Side-chain changes in a minibinder against a Domibacillus UDP-N-acetylglucosamine kinase

The binder covers a mostly helical surface near the C-terminal end of a UDP-N-acetylglucosamine kinase from Domibacillus. Methionine and leucine form a nonpolar centre, bordered by histidines, a glutamine and charged side chains. All structures and binding outcomes described here are computed, and none has been tested in an experiment.

Target sequence, possibly a single domain: MKKIVFISGASGAGKTTLCEVLTTRISPAYRYEIAGIDMDEVYKFVDRRFSSRYGEQLYKLARQNTGSLTNNFLQNGIHTVFIFGIEVYNKQYVREVLACVEMDAQTQVYHFTLTPPKSKIIERLMKRQNKVPHWFHMHLLERQHYYDAKWTVPIDNSSLTPPETIDIILQKVIKTKGTDAFFIKPE

Starting binder, 67 residues: SEARIRELKDILREAKAQLKGTEDALEAAGEGLKNEDFGNAEEARKFIKRFKKAIADSEELLAELEQ

Here is the predicted structure of the unmutated complex.
Amino acid sequence: MKKIVFISGASGAGKTTLCEVLTTRISPAYRYEIAGIDMDEVYKFVDRRFSSRYGEQLYKLARQNTGSLTNNFLQNGIHTVFIFGIEVYNKQYVREVLACVEMDAQTQVYHFTLTPPKSKIIERLMKRQNKVPHWFHMHLLERQHYYDAKWTVPIDNSSLTPPETIDIILQKVIKTKGTDAFFIKPE
Amino acid sequence: SEARIRELKDILREAKAQLKGTEDALEAAGEGLKNEDFGNAEEARKFIKRFKKAIADSEELLAELEQ
């Protein structure tokens, strides 16, 4: 069963850490069945300096390349592909990704939106880059409009660890294999 | 919910202040605007147009939530 899982969120909402947890800590029972694509890395192939400067042509290309990567994973036995992005927050952008995927009637698409409060996002941005960009509130407004949309599942991760957050998503989209947990949980 | 409305109002207030700051910078510098965040005057105009749309859409959402 092919599955495409979008995880949308503003810059600073925790997407990169979730992608890292998903792709480094998944239990052996699910190994090689799940792929995680961080779209921040996809659009930086062209220019690492300007990826955050509202380059619409680069974002459109990144959505197309993300779709092509997703298709390649699905065609080669990776049954579930997670897509983490700041530029998949509306239906049009999701359709641009999916237009590059060979989908059938059995392909399932899920969409989740990380909705931590503004204060948590600011905290993360200050820690990561020691400033809040001039575009920050505009960036939030564009995404806040969709927090209440019926086609996405909002997840307020402000009180959750990254493993707890991604585990909630995994439980909604993948059946467990017997008694196997999704992640090996070290002490 | 009330908390959702309050947060949206806060973000709107800050975004409007940023929009005004960007408009003022473009007015002051004109075509000579050079900014690490915007690049140049043409990029700043694109930002202003996008800010105004996002603010308008969010004000419409706020009105719906307050009903």

The binder lays two helices and a loop against this surface. Each candidate is made from, and compared with, the best design so far, called the parent. Changes always refer to binder residues.

E14L, in the first helix, is predicted to weaken binding. Leucine rests against target His137 just as glutamate does, so the contacts offer little explanation. The lost negative charge may have suited a position near target Lys118.

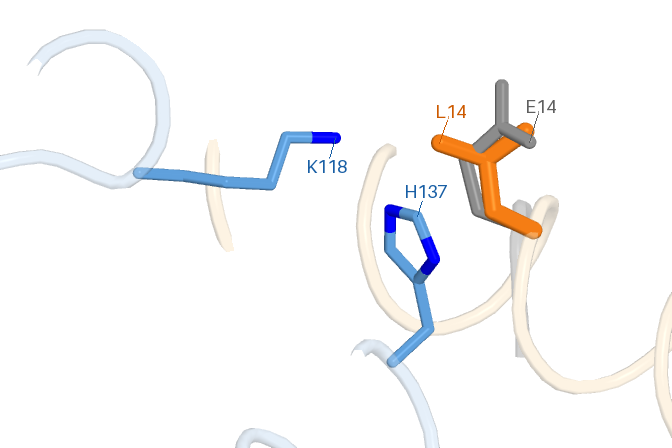
E14L beside target Lys118 and His137, with the old side chain in gray, the new one in orange and target residues in blue. These views use one predicted model apiece and draw its polar contacts as dashes; the discussion ignores those that don't recur across predictions.

F51Y, in the second helix, comes out ahead in the prediction. Tyrosine keeps the phenylalanine's contact with target Met138, and its hydroxyl allows a hydrogen bond to the backbone of target His134, which binder Gln18 gives up. Binder Phe47 also settles against His134, so the benefit may be spread over several residues. This candidate becomes the parent.

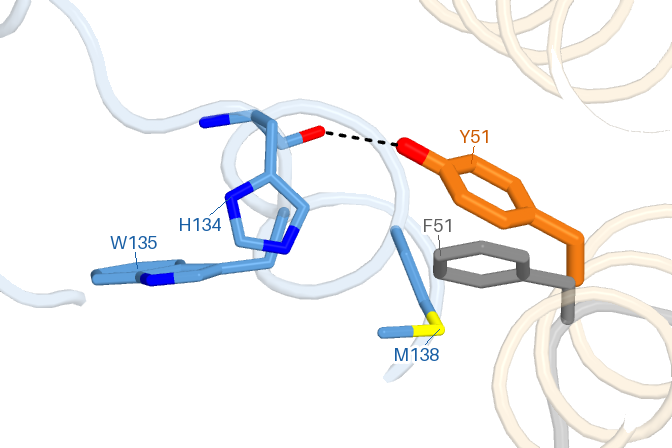
F51Y with target His134, Trp135 and Met138.

With L12F, in the first helix, predicted binding is weaker. Both side chains lie against target Leu141, and the larger ring reaches no new partner. It may fit less comfortably between the helices, though the contacts do not show this.

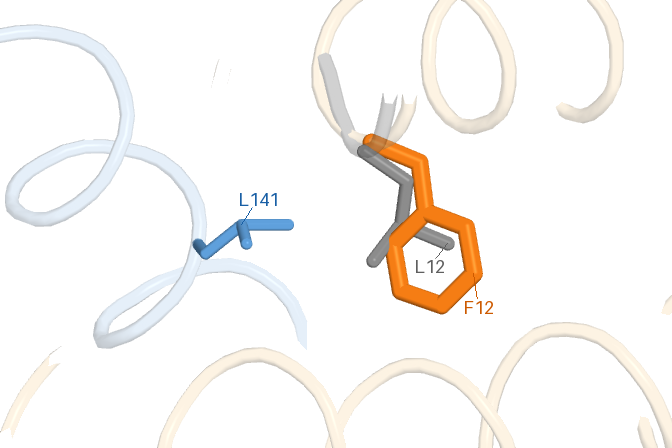
L12F next to target Leu141.

A15M is expected to hurt badly. In the parent, this first-helix alanine sits against target Leu141, while the methionine variant yields no reliable bound structure. The likely reason is a lack of room for a long side chain.

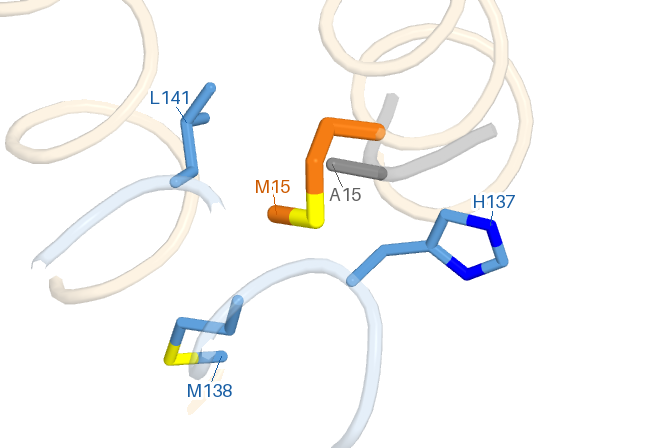
A15M with target His137, Met138 and Leu141.

F47R, in the second helix, comes out behind in the prediction. Phenylalanine lies across target His134 and Met138, whereas arginine hydrogen-bonds to the backbone of target Arg53. Binder Asp37 and Tyr51 also lose their hydrogen bonds to His134. A flat, nonpolar ring appears to suit this patch better than a flexible, charged chain.

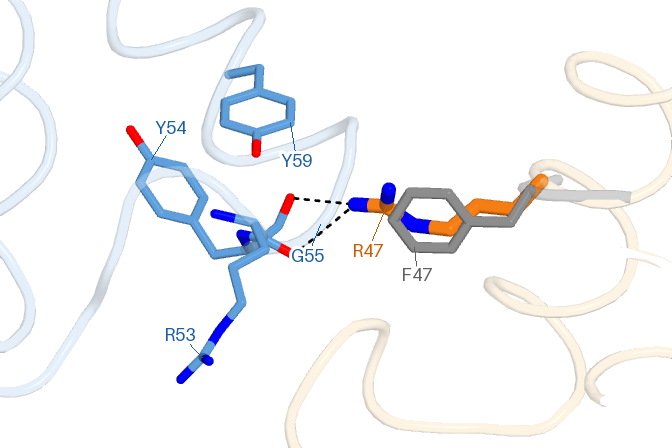
F47R near target Arg53, Tyr54, Gly55 and Tyr59, with the old binder superimposed on the new pose.

Predicted binding also falls with D10L, in the first helix. Aspartate forms a salt bridge with target Lys118, which leucine only grazes. Losing that charge pair is the simplest explanation.

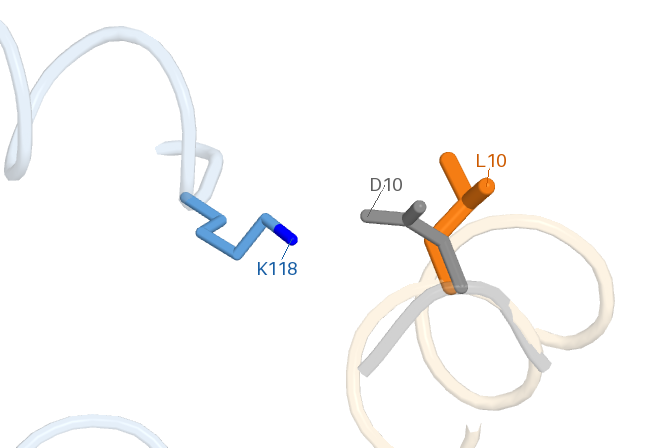
D10L opposite target Lys118.

I11M is predicted to weaken binding sharply. This first-helix isoleucine fits against target His137, Leu140 and Leu141. Methionine keeps Leu140 but otherwise turns toward Lys118 and Gln144, and the Lys118 salt bridge passes from binder Asp10 to Glu14. The compact, branched isoleucine probably fills the nonpolar centre better.

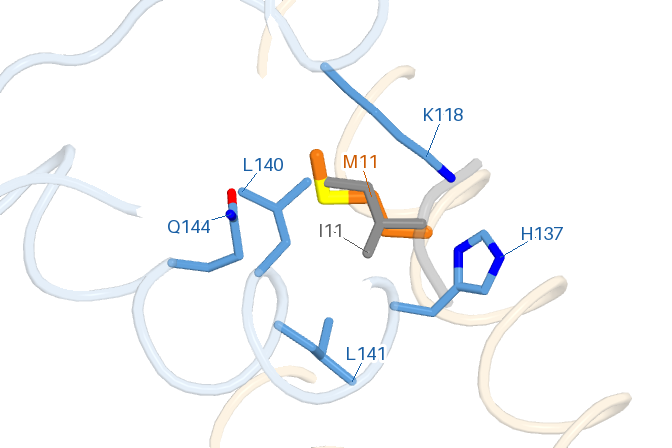
I11M among target Lys118, His137, Leu140, Leu141 and Gln144.

Together, R4L, I11F and E14Y come out far behind in the prediction, and the complex cannot be modelled with confidence. In the parent, Arg4 hydrogen-bonds to target Gln144 and pairs with Asp148, neither of which a leucine side chain can do. The new rings add bulk where Ile11 and Glu14 meet target His137. The loss cannot be assigned to any one of these first-helix changes.

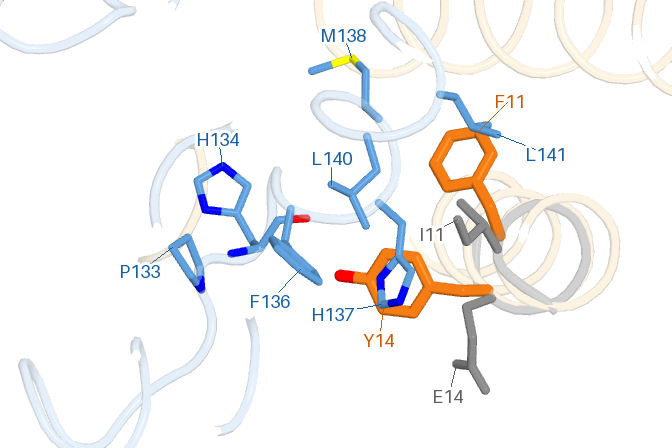
I11F and E14Y near target His137, Leu140 and Leu141, with the variant superimposed on the parent's pose.

L61M, late in the second helix, is expected to hurt. Methionine touches target Gln144 and His145 as leucine does, but the backbone of binder Asp57 loses its hydrogen bond to His145. The more flexible side chain may support this edge less well.

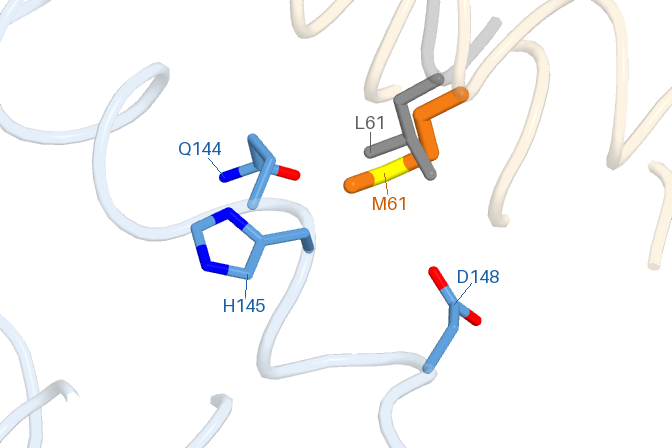
L61M with target Gln144, His145 and Asp148.

A54I, in the second helix, leaves predicted binding about the same. Isoleucine keeps alanine's contact with target Leu141 and reaches Glu142. However, binder Leu8 and Ala15 draw away from target Gln144 and Leu141, respectively, and binder Tyr51 loses its hydrogen bond. Gains and losses seem to cancel, and the parent is retained.

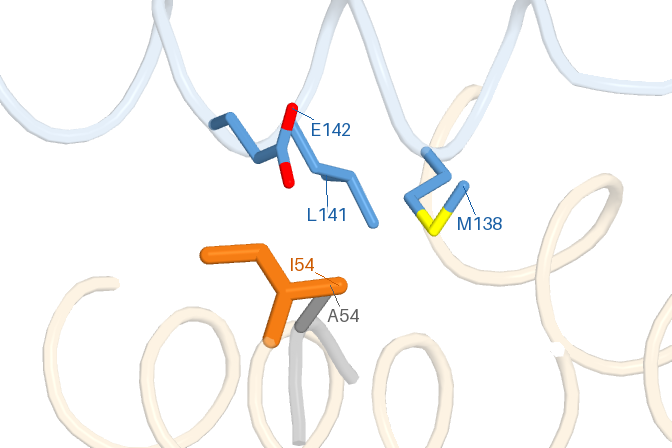
A54I with target Met138, Leu141 and Glu142.

The second-helix combination of Y51R, D57E and L61V gives much weaker predicted binding, with no dependable placement on the target. It puts a charge where Tyr51 covers target Met138, lengthens the aspartate beside His145 and shortens the leucine against Gln144 and His145. Any or all of these could be responsible.

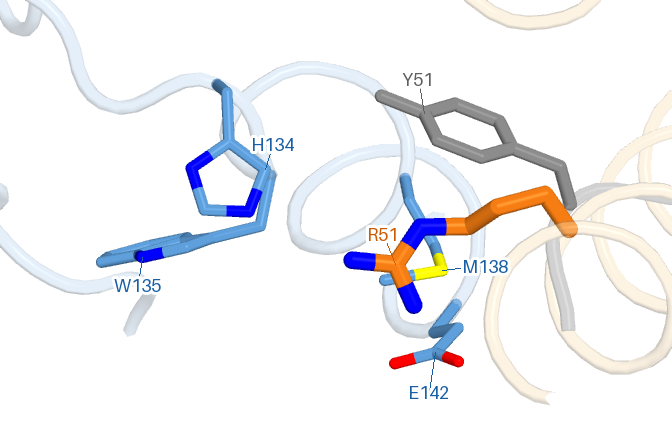
Y51R near target His134, Trp135, Met138 and Glu142, with the variant superimposed on the parent's pose.

I11L, R50M and L61V are jointly expected to hurt a great deal. Leucine at position 11 keeps isoleucine's partners. Methionine at position 50, in the second helix, still touches target Met138 but cannot replace arginine's salt bridge to Glu142. Valine keeps target His145 and loses Gln144, while binder Glu7 lets go of target Pro117 and Lys118. The damage is distributed, and no single change is isolated.

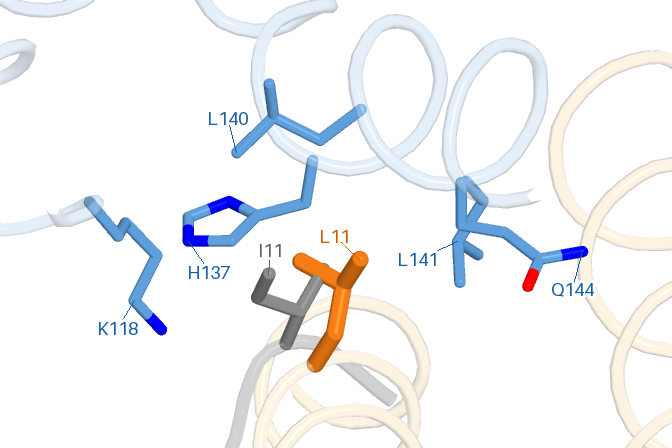
I11L among target Lys118, His137, Leu140, Leu141 and Gln144.

D37N, in the loop, is predicted to strengthen binding. Asparagine stays against target His134, although the hydrogen bonds from this residue's backbone to target Arg53 and His134 disappear. Binder Tyr51 now touches target His137 and hydrogen-bonds to the backbone of Met138. Removing the charge may let the neighbouring residues settle better, but the contacts leave the cause uncertain. The change is carried forward.

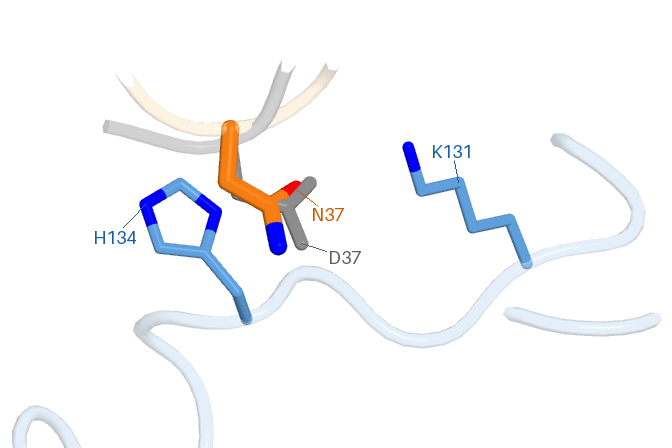
D37N near target Lys131 and His134.

With L12A, Q18L and Y51L combined, predicted binding is stronger. In the first helix, Ala12 largely withdraws from target Leu141, and Leu18 only brushes His134, where glutamine made firm contact, and Met138. Leu51 still covers target Met138 but lacks tyrosine's hydrogen bond and His137 contact. Binder Ser58 trades a hydrogen bond to target Leu141 for packing against it. Less bulk may let the helices seat better, though no change can be credited alone. All three enter the new parent.

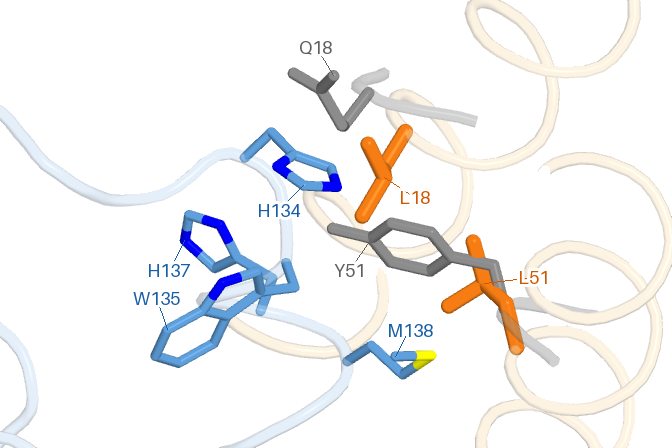
Y51L and Q18L with target His134, Trp135, His137 and Met138.

R4Q, near the start of the first helix, is expected to hurt severely. Arginine hydrogen-bonds to both the side chain and backbone of target Gln144, lies against Tyr147 and forms a salt bridge with Asp148. With the shorter, neutral glutamine, no convincing bound structure emerges. Arginine's reach and charge probably anchor this end.

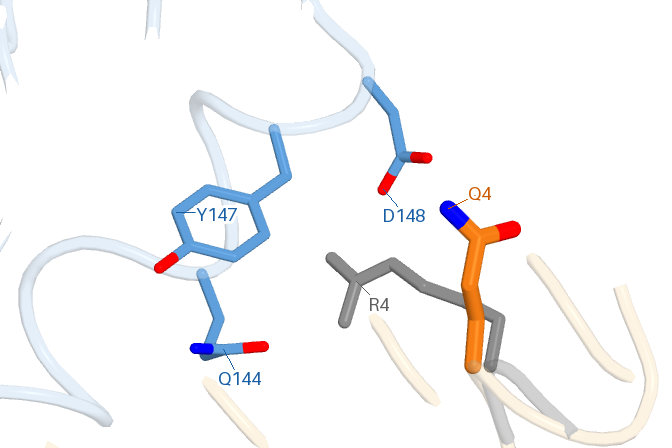
R4Q near target Gln144, Tyr147 and Asp148, with the variant superimposed on the parent's pose.

The best design differs from the start by L12A, Q18L, D37N and F51L, the last reached by way of tyrosine. Its interface is modelled with confidence, and its predicted binding is much stronger than that of the starting binder.

Final binder: SEARIRELKDIAREAKALLKGTEDALEAAGEGLKNENFGNAEEARKFIKRLKKAIADSEELLAELEQ

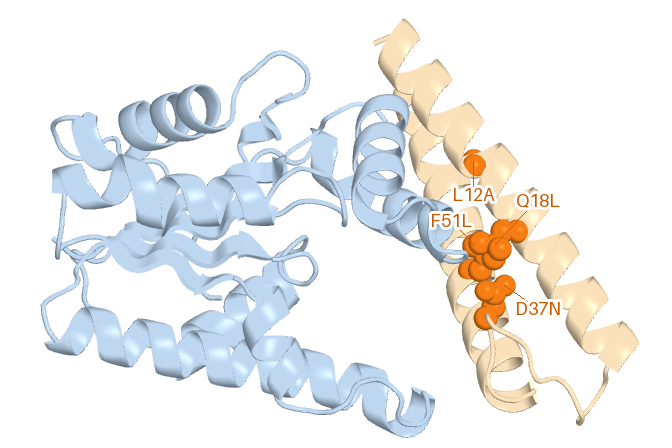
The final complex, with the target in pale blue, the binder in pale orange and side chains that differ from the start as orange spheres.

On this target, the predictions favor a closely fitted nonpolar centre flanked by charge pairs. Binder Ile11 serves the patch around target Leu140 and Leu141, while Phe47 and an uncharged residue at position 51 cover target Met138. Leucine there belongs to the best design, so tyrosine's hydrogen bond appears dispensable. At the edges, the predictions favor binder Arg4 against target Gln144 and Asp148, Asp10 against Lys118, Glu14 beside His137, neutral Asn37 beside His134 and Leu61 against His145. Binder Arg50 pairs with target Glu142, although its value is not tested alone.

The predictions disfavor extra bulk at binder positions 12 and 15, methionine at 11 or 61, arginine at 47, and neutral replacements at 4, 10 or 14. Position 54 accepts a larger side chain without a predicted gain.